Scientist: Which surface of the target does this binder cover?

Colleague: It covers an exposed strand edge and the neighbouring strands and loops of an aspartyl protease family protein from Marichromatium. All the structures and binding effects we discuss are computed, and none is measured.

Scientist: The target sequence is: MALALLCTVTTGPVMALDPCPGGQAQAAGPEARFYRDSRGDYRLRGRIGRSAVTFRLAPEADTVVLGEREAARLGLRYSRGRIVRHQGAAGVGLGHAVVLDSVQVGGLVRERVAAVVVTGDGSGEVLLGQSFLRGLRRCRDAGAIVLRALYHR

The starting minibinder, 74 residues long, is: GRFRVTEISDASLARARRLLEEVKKRRDASRAGYYLQLLILIVFSFPGATDAEILALFDKFVDDPEGLRRYAAQ

Folding the sequences together gives this model.
Amino acid sequence: MALALLCTVTTGPVMALDPCPGGQAQAAGPEARFYRDSRGDYRLRGRIGRSAVTFRLAPEADTVVLGEREAARLGLRYSRGRIVRHQGAAGVGLGHAVVLDSVQVGGLVRERVAAVVVTGDGSGEVLLGQSFLRGLRRCRDAGAIVLRALYHR
Amino acid sequence: GRFRVTEISDASLARARRLLEEVKKRRDASRAGYYLQLLILIVFSFPGATDAEILALFDKFVDDPEGLRRYAAQ
């Protein structure tokens, strides 16, 4: 048990990342850097549209995920979205699929990002899932998790 | 992974709405919105179940929604 922890940065899937490549023109591109907080999570302030939000890095989530209170604060019209079933650590529940016009995290901006507004969630933070993360390189650099665009396709 | 999302088909929604009418005949119709949410979750979580089995699960969990959420996750 202890040796496995010494062989990895942490036990979570986010922490099983390769080191970031060394300094080249690709390393100078837009990026987002997440540092581990006291609870072991990776958080960063960002934006949905014009509104500031706190994101938690969540590669285990299919989409960006937020609660109804946060969706209302952002002015999202989620009740017209398709009803979805979500399954997570708290069990299964319902939500609404929506599309966010823009999501900004550090130097990264993505448009038309799929999200789910979950019923009954009162959390003030937003999960940053695969609908934002796919197509980005994730790597480790001196205690940070770094998101960068894949550039050589 | 840890948080998975699946769209609920129009057929499942329609089935849940039909079953809601059966529930409303014997329960407090003012709670129809709550009943519909439970029925949608059950219908989609147990796609091979008959209407009778769906209604039995509904009756079992209507006053225990947290129990339903755990049961449906298995």
């Amino acid at each position: 048990m202890a040796l496995a922890l010494l062989c990895t940065v942490t036990t979570g899937p986010v922490m099983a990342l390769d080191p970031c490549p060394g300094g080249q023109a690709q390393a100078a591109g837009p990026e987002a850097r997440f540092y581990r907080d006291s609870r072991g999570d990776y958080r960063l302030r960002g934006r949905i549209g014009r509104s500031a939000v706190t994101f938690r890095l969540a590669p285990e989530a299919d989409t960006v995920v937020l609660g109804e209170r946060e969706a209302a604060r952002l002015g999202l019209r989620y009740s017209r979205g398709r009803i979805v079933r979500h399954q997570g650590a708290a069990g299964v529940g319902l939500g609404h699929a929506v599309v966010l016009d823009s999501v900004q995290v550090g130097g990264l901006v993505r448009e038309r990002v799929a999200a789910v507004v979950v019923t009954g969630d009162g959390s003030g933070e937003v999960l940053l899932g695969q609908s934002f993360l796919r197509g980005l390189r994730r790597c480790r650099d001196a205690g940070a998790i770094v998101l960068r665009a894949l550039y050589h396709r | 992974g840890r948080f998975r999302v699946t769209e609920i088909s129009d057929a499942s929604l329609a089935r849940a709405r039909r079953l809601l009418e059966e529930v409303k005949k014997r329960r407090d119709a003012s709670r129809a919105g709550y009943y519909l949410q439970l029925l949608i979750l059950i219908v989609f979580s147990f796609p091979g179940a008959t209407d009778a089995e769906i209604l039995a699960l509904f009756d079992k969990f209507v006053d225990d929604p947290e129990g339903l959420r755990r049961y449906a996750a298995q």

How do they fit together?

Colleague: The binder's short strand and the loop after it pair, backbone to backbone, with target Ile83, Arg85 and Gln87. Just before that strand, binder Phe3 meets the target loop from Glu60 to Asp62. The binder's second and fourth helices cover target Arg85 and the stretch from Gly91 to Leu94. Each design is compared with the reference, the best so far, which is initially this starting sequence.

Scientist: What happens with Ser9 to Tyr, in the loop after the binder's strand?

Colleague: Predicted binding is much weaker. Serine has no lasting contact with the target, and the tyrosine design has no reliable bound arrangement, so contacts do not explain the loss. Perhaps the loop needs a small residue to lead into the first helix. Ser9 stays.

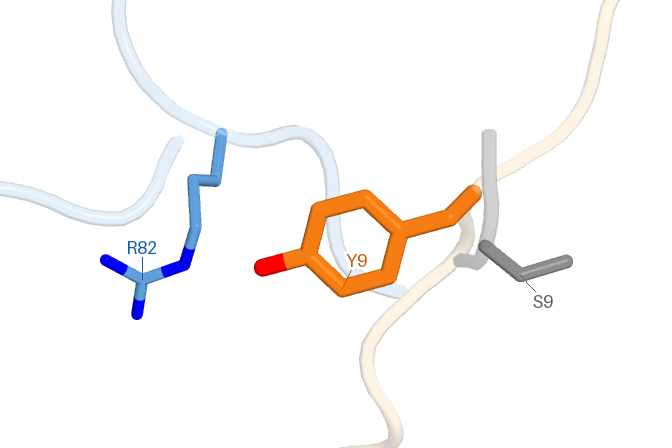
Binder Ser9 to Tyr is shown with target Arg82, with the old side chain gray, the new one orange and target residues blue. In every panel, a dashed line is a polar contact in that particular model; the text counts only contacts that most of the models share.

Scientist: And Glu7 to Lys, on the binder's strand?

Colleague: That weakens predicted binding. Glutamate forms a salt bridge with target Arg82, whereas with lysine the binder's placement becomes uncertain. A positive charge facing a positive arginine is a plausible cause.

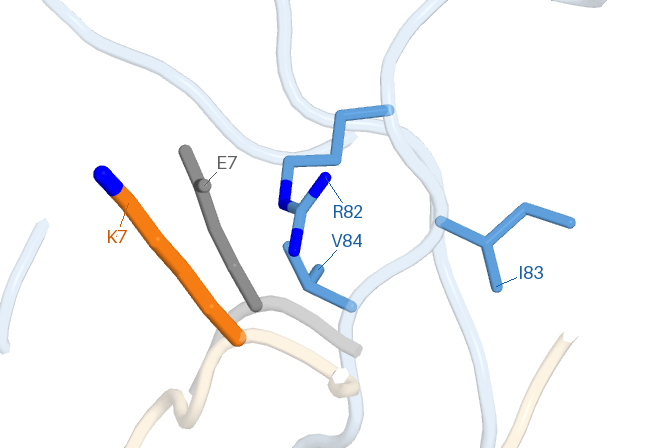
Binder Glu7 to Lys is shown with target Arg82, Ile83 and Val84.

Scientist: What about Glu7 to Leu?

Colleague: Predicted binding is about the same, so the reference keeps glutamate. Leucine gives up the salt bridge but rests against target Arg82. Arginine has a hydrocarbon stem as well as a charged tip, so nonpolar contact may make up for the lost charge pair.

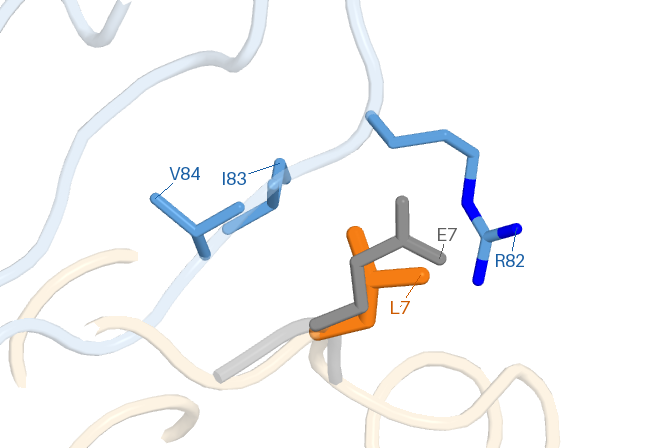
Binder Glu7 to Leu appears beside target Arg82, Ile83 and Val84.

Scientist: How does Ser45 to Tyr fare, in the binder's second helix?

Colleague: It makes predicted binding far weaker. The small serine hydrogen bonds to target Arg85, and no dependable complex emerges with tyrosine. Both carry a hydroxyl, but tyrosine holds it beyond a large ring, which probably does not fit there.

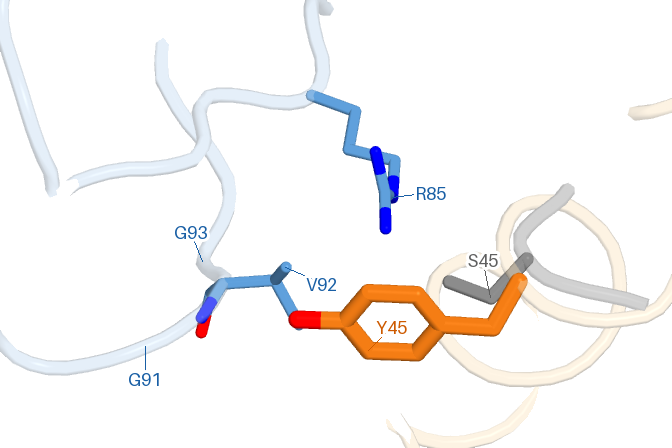
Binder Ser45 to Tyr is overlaid on the reference pose, with target Arg85, Gly91, Val92 and Gly93.

Scientist: In the same helix, what does Gln37 to Ala do?

Colleague: Binding is predicted to be weaker. Glutamine only grazes target Leu94, yet the alanine design cannot be placed with confidence. So slight a contact does not readily explain the result. Gln37 is retained.

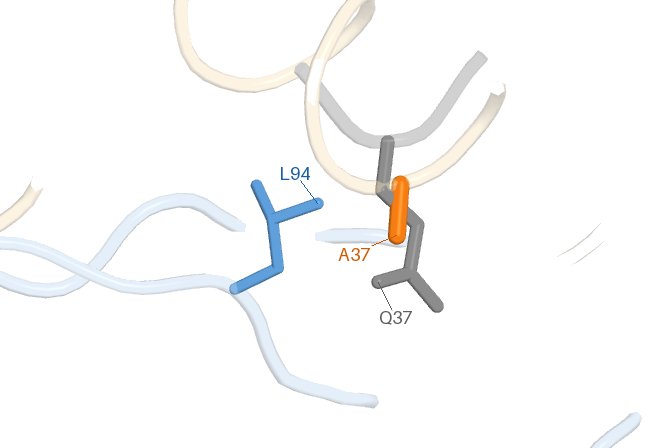
Binder Gln37 to Ala is drawn with target Leu94.

Scientist: What about Arg2 to Glu, near the binder's amino terminus?

Colleague: Predicted binding is essentially unchanged. Arginine only brushes target Glu60 and the stretch from Gln87 to Ala89. Glutamate lies against Glu60 and makes a backbone hydrogen bond with it, while binder Phe3 gains contact with target Val116. These additions bring no clear benefit, and the reference stands.

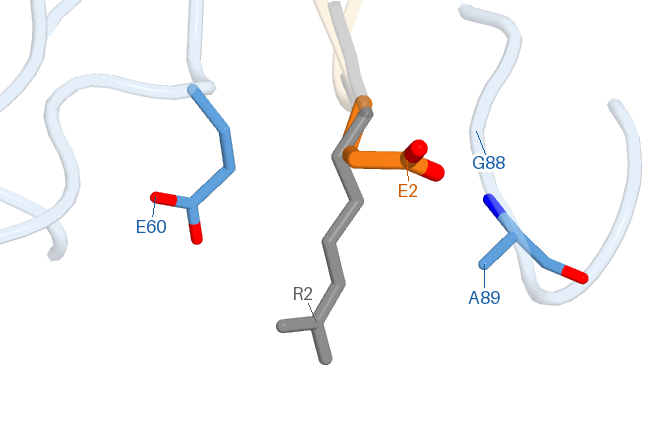
Binder Arg2 to Glu is shown with target Glu60, Gly88 and Ala89.

Scientist: Back on the strand, what comes of Glu7 to Gly?

Colleague: Weaker predicted binding. The salt bridge to target Arg82 goes, and the bound position is uncertain. Unlike leucine, glycine offers no side chain in exchange, and its flexibility may also loosen the strand.

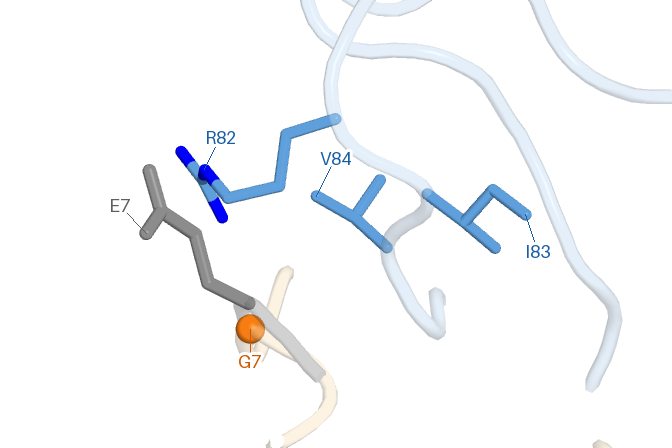
Binder Glu7 to Gly is drawn with target Arg82, Ile83 and Val84.

Scientist: And Val5 to Ala, on that strand too?

Colleague: Predicted binding is stronger, and this design becomes the reference. Valine touches target Val84 and Val116, with a hydrogen bond from its backbone to Asp62. Alanine instead sits against Val84 and His86.

The neighbours adjust as well. Binder Gly1 now hydrogen bonds to target Asp62, binder Phe3 trades target Val65 and His86 for Glu60 and Gly88, and binder Arg69 loses its side-chain hydrogen bond to target Val92. The smaller residue may let the whole amino-terminal segment settle more comfortably.

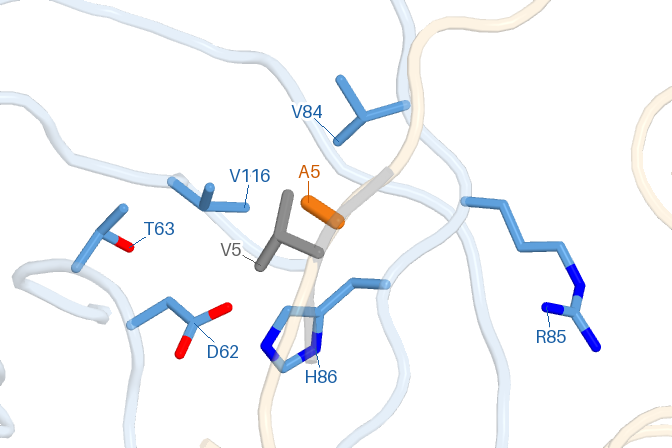
Binder Val5 to Ala appears among target Asp62, Val84, His86 and Val116.

Scientist: What does Thr6 to Val do next door?

Colleague: It leaves predicted binding about level, so Thr6 stays. Either residue pairs with target Arg85 through the backbone. Both are beta-branched and suit a strand, and the threonine hydroxyl seems to add little.

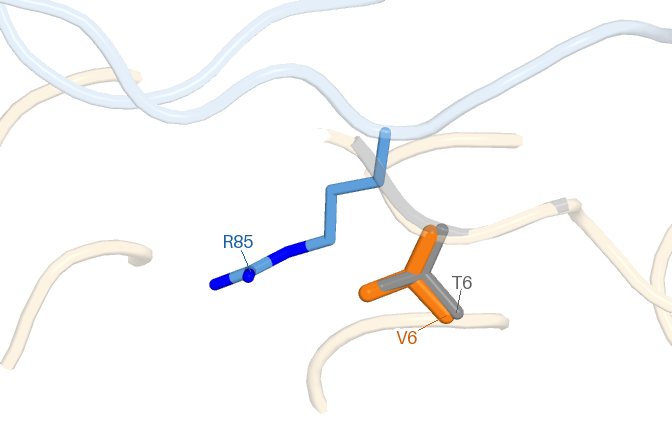
Binder Thr6 to Val is shown with target Arg85.

Scientist: How about Ala5 to Leu?

Colleague: Predicted binding becomes much weaker. Alanine fits against target Val84 and His86, while leucine leaves no trustworthy bound arrangement. With alanine also ahead of valine, the likely reading is that space is tight here and bulk disturbs the strand pairing.

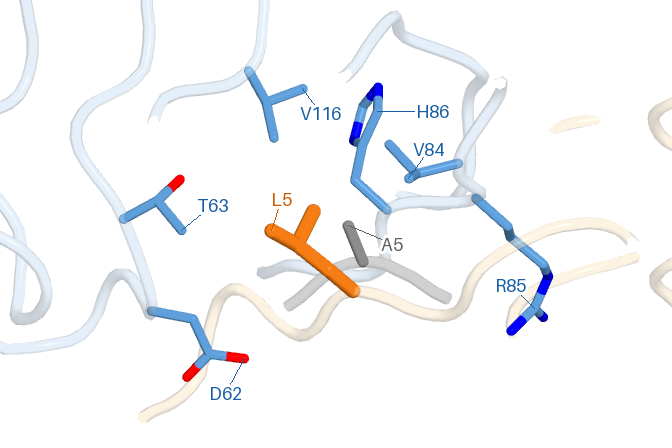
Binder Ala5 to Leu appears among target Asp62, Val84, His86 and Val116.

Scientist: What follows from Ile8 to Val, just past the binder's strand?

Colleague: Stronger predicted binding, so Val8 joins Ala5 in the reference. Valine keeps the backbone's hydrogen bonds to target Arg82 and Ile83 and the nonpolar contacts with Ile83 and Val84, but no longer reaches Arg85. Binder Ile40 gains contact with target Ile83, suggesting that the shorter side chain lets the helix fit more closely.

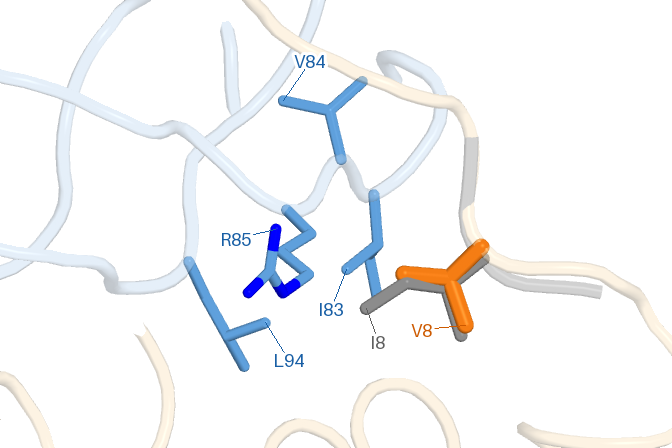
Binder Ile8 to Val is drawn with target Ile83, Val84, Arg85 and Leu94.

Scientist: And Phe3 to Leu, in the binder's opening loop?

Colleague: This design is predicted to bind more weakly. Leucine preserves the backbone hydrogen bonds to target Glu60 and Asp62 and still touches Glu60, Ala61, Gly88 and Ala89, but it misses Leu127. Binder Arg2 also loses a backbone bond to target Glu60, and binder Gln37 its contact with target Leu94, both present in the current reference. The larger ring probably fills this site better.

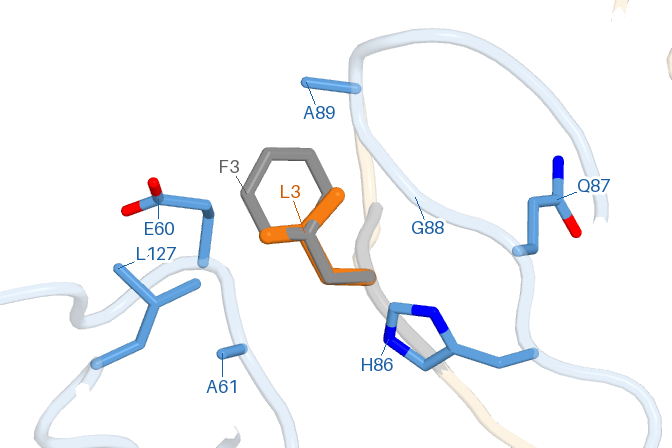
Binder Phe3 to Leu is shown with target Glu60, Ala61, Gly88, Ala89 and Leu127.

Scientist: What about Phe3 to His?

Colleague: Predicted binding is weaker here too, so Phe3 stays. Histidine keeps the backbone bonds and reaches target Ala61, Gly88 and Leu127, but no longer rests on Glu60 or Ala89. Binder Gln37 again loses target Leu94. Reaching Leu127 is apparently not enough, and phenylalanine's size and nonpolar face may both matter.

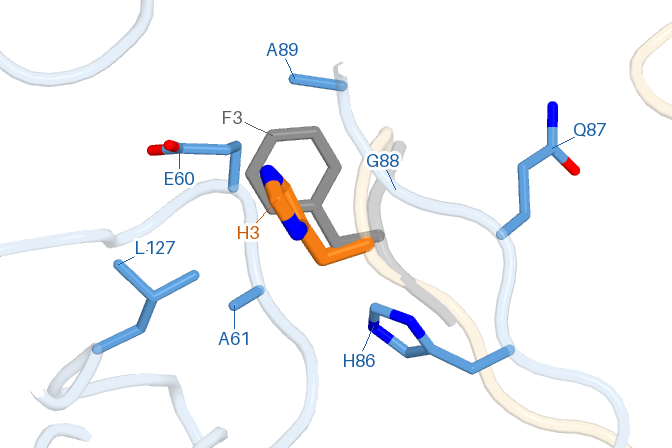
Binder Phe3 to His is shown with target Glu60, Ala61, Gly88, Ala89 and Leu127.

Scientist: Returning to the second helix, how does Ser45 to Gln fare?

Colleague: Far weaker binding is predicted. Glutamine hydrogen bonds to target Arg85 just as serine does, so the contacts alone do not account for it. Taken with tyrosine, it suggests that this position needs a small side chain, and serine remains.

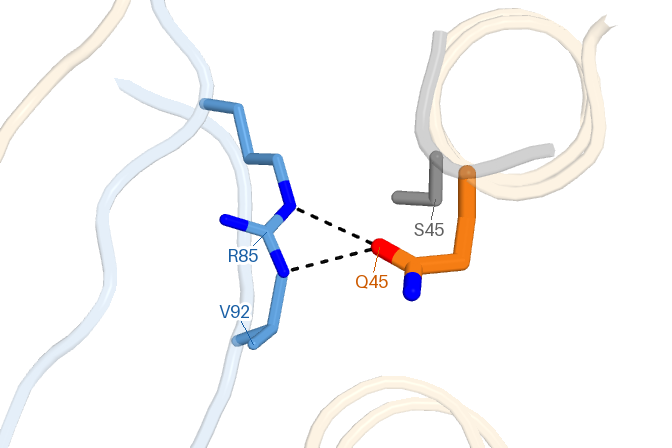
Binder Ser45 to Gln appears beside target Arg85 and Val92.

Scientist: What does Arg2 to Tyr do?

Colleague: Predicted binding hardly moves. Arginine's backbone bond to target Glu60 gives way to one with Ala89, and tyrosine hydrogen bonds to Gln87 while lying against Gln87 and Gly88. Binder Phe3 shifts from target Glu60, Gly88 and Ala89 to Val65, His86 and Val116. This end of the binder seems to have comparable ways to sit, and Arg2 is kept.

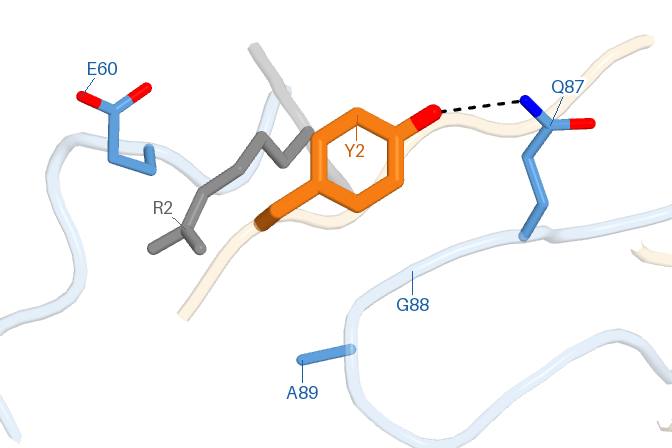
Binder Arg2 to Tyr is drawn with target Glu60, Gln87, Gly88 and Ala89.

Scientist: And Phe44 to Ala, in the second helix?

Colleague: The mutation strengthens predicted binding and is carried into the reference. Alanine touches target Arg85, as phenylalanine does, and binder Ser45 now nestles against that arginine too, although binder Gln37 loses contact with target Leu94. Removing the ring may relieve crowding around Arg85.

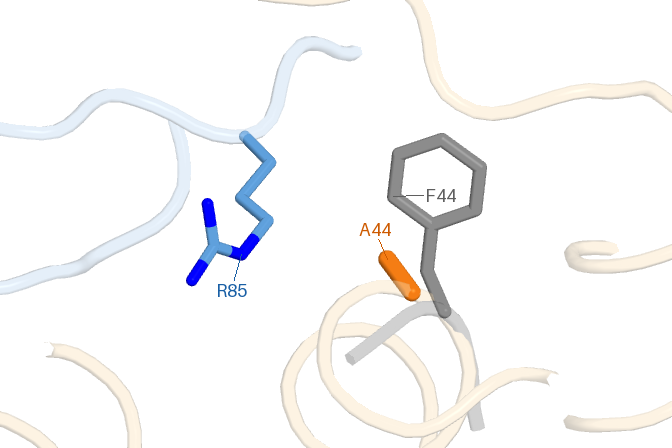
Binder Phe44 to Ala is shown with target Arg85.

Scientist: What about Ala73 to Thr, in the binder's fourth helix?

Colleague: There is no real change in predicted binding, and alanine stays. In this reference it only skims target Gln87, Gly91 and Val92, and threonine does the same. The position appears peripheral enough to accept either.

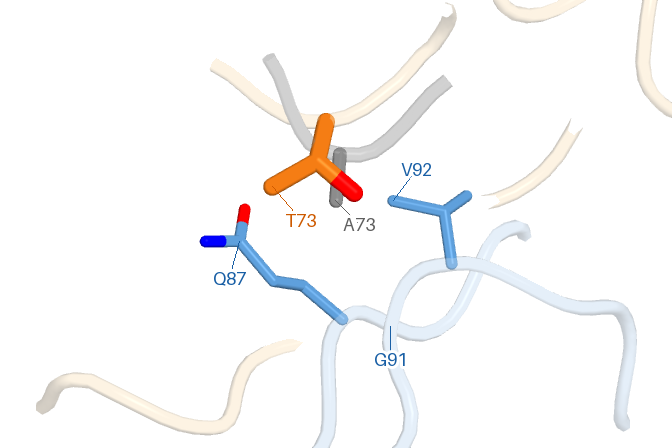
Binder Ala73 to Thr appears with target Gln87, Gly91 and Val92.

Scientist: How does Leu41 to Ile fare, in the second helix?

Colleague: Predicted binding is much the same, so leucine is kept. It covers target Val92, Gly93 and Leu94, whereas isoleucine misses Val92. Elsewhere, binder Val8, Gln37 and Arg69 gain contact with target Arg85, Leu94 and Gly91 respectively, while binder Ser45 no longer presses against Arg85. The gains and losses may cancel.

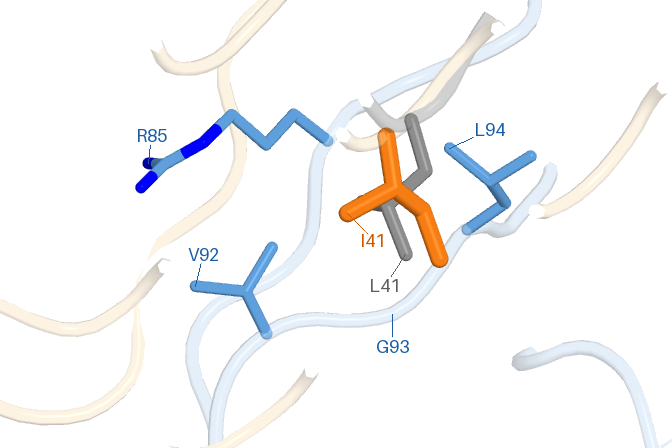
Binder Leu41 to Ile is drawn with target Arg85, Val92, Gly93 and Leu94.

Scientist: Which design is best overall?

Colleague: The one combining Val5 to Ala, Ile8 to Val and Phe44 to Ala. Its predicted binding is far stronger than that of the starting design, and its interface is modelled with confidence.

Its sequence is: GRFRATEVSDASLARARRLLEEVKKRRDASRAGYYLQLLILIVASFPGATDAEILALFDKFVDDPEGLRRYAAQ

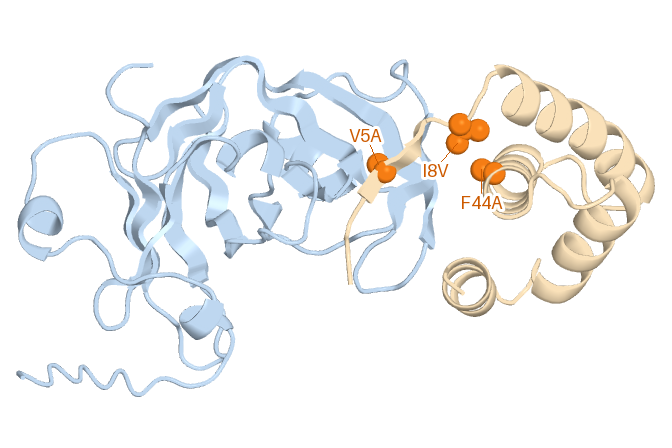
The whole final complex shows the target in pale blue and the binder in pale orange, with side chains that differ from the start as orange spheres.

Scientist: So what does this target want from a binder?

Colleague: The predictions favor backbone pairing along its exposed edge, with binder positions 4, 6 and 8 meeting target Gln87, Arg85 and Ile83. At position 3 they favor a large nonpolar ring reaching target Ala61 and Leu127, while the backbone bonds to Glu60 and Asp62. Position 5 does best with alanine and position 8 with valine. Position 7 should engage target Arg82, through either opposite charge or nonpolar contact.

On the helices, the favored design sets nonpolar residues at binder positions 40 and 41 over target Ile83 and Val92 to Leu94, and small ones, Ala44 and Ser45, against target Arg85. The backbones of binder Arg69 and Ala72 add hydrogen bonds to target Val92 and Arg85. Binder positions 2, 6, 41 and 73 tolerate the substitutions considered.

Scientist: And what should a binder avoid?

Colleague: The predictions disfavor lysine or glycine at position 7, leucine or histidine at 3, and alanine at 37. The largest predicted losses come from added bulk at positions 5, 9 and 45, so those side chains are best kept small.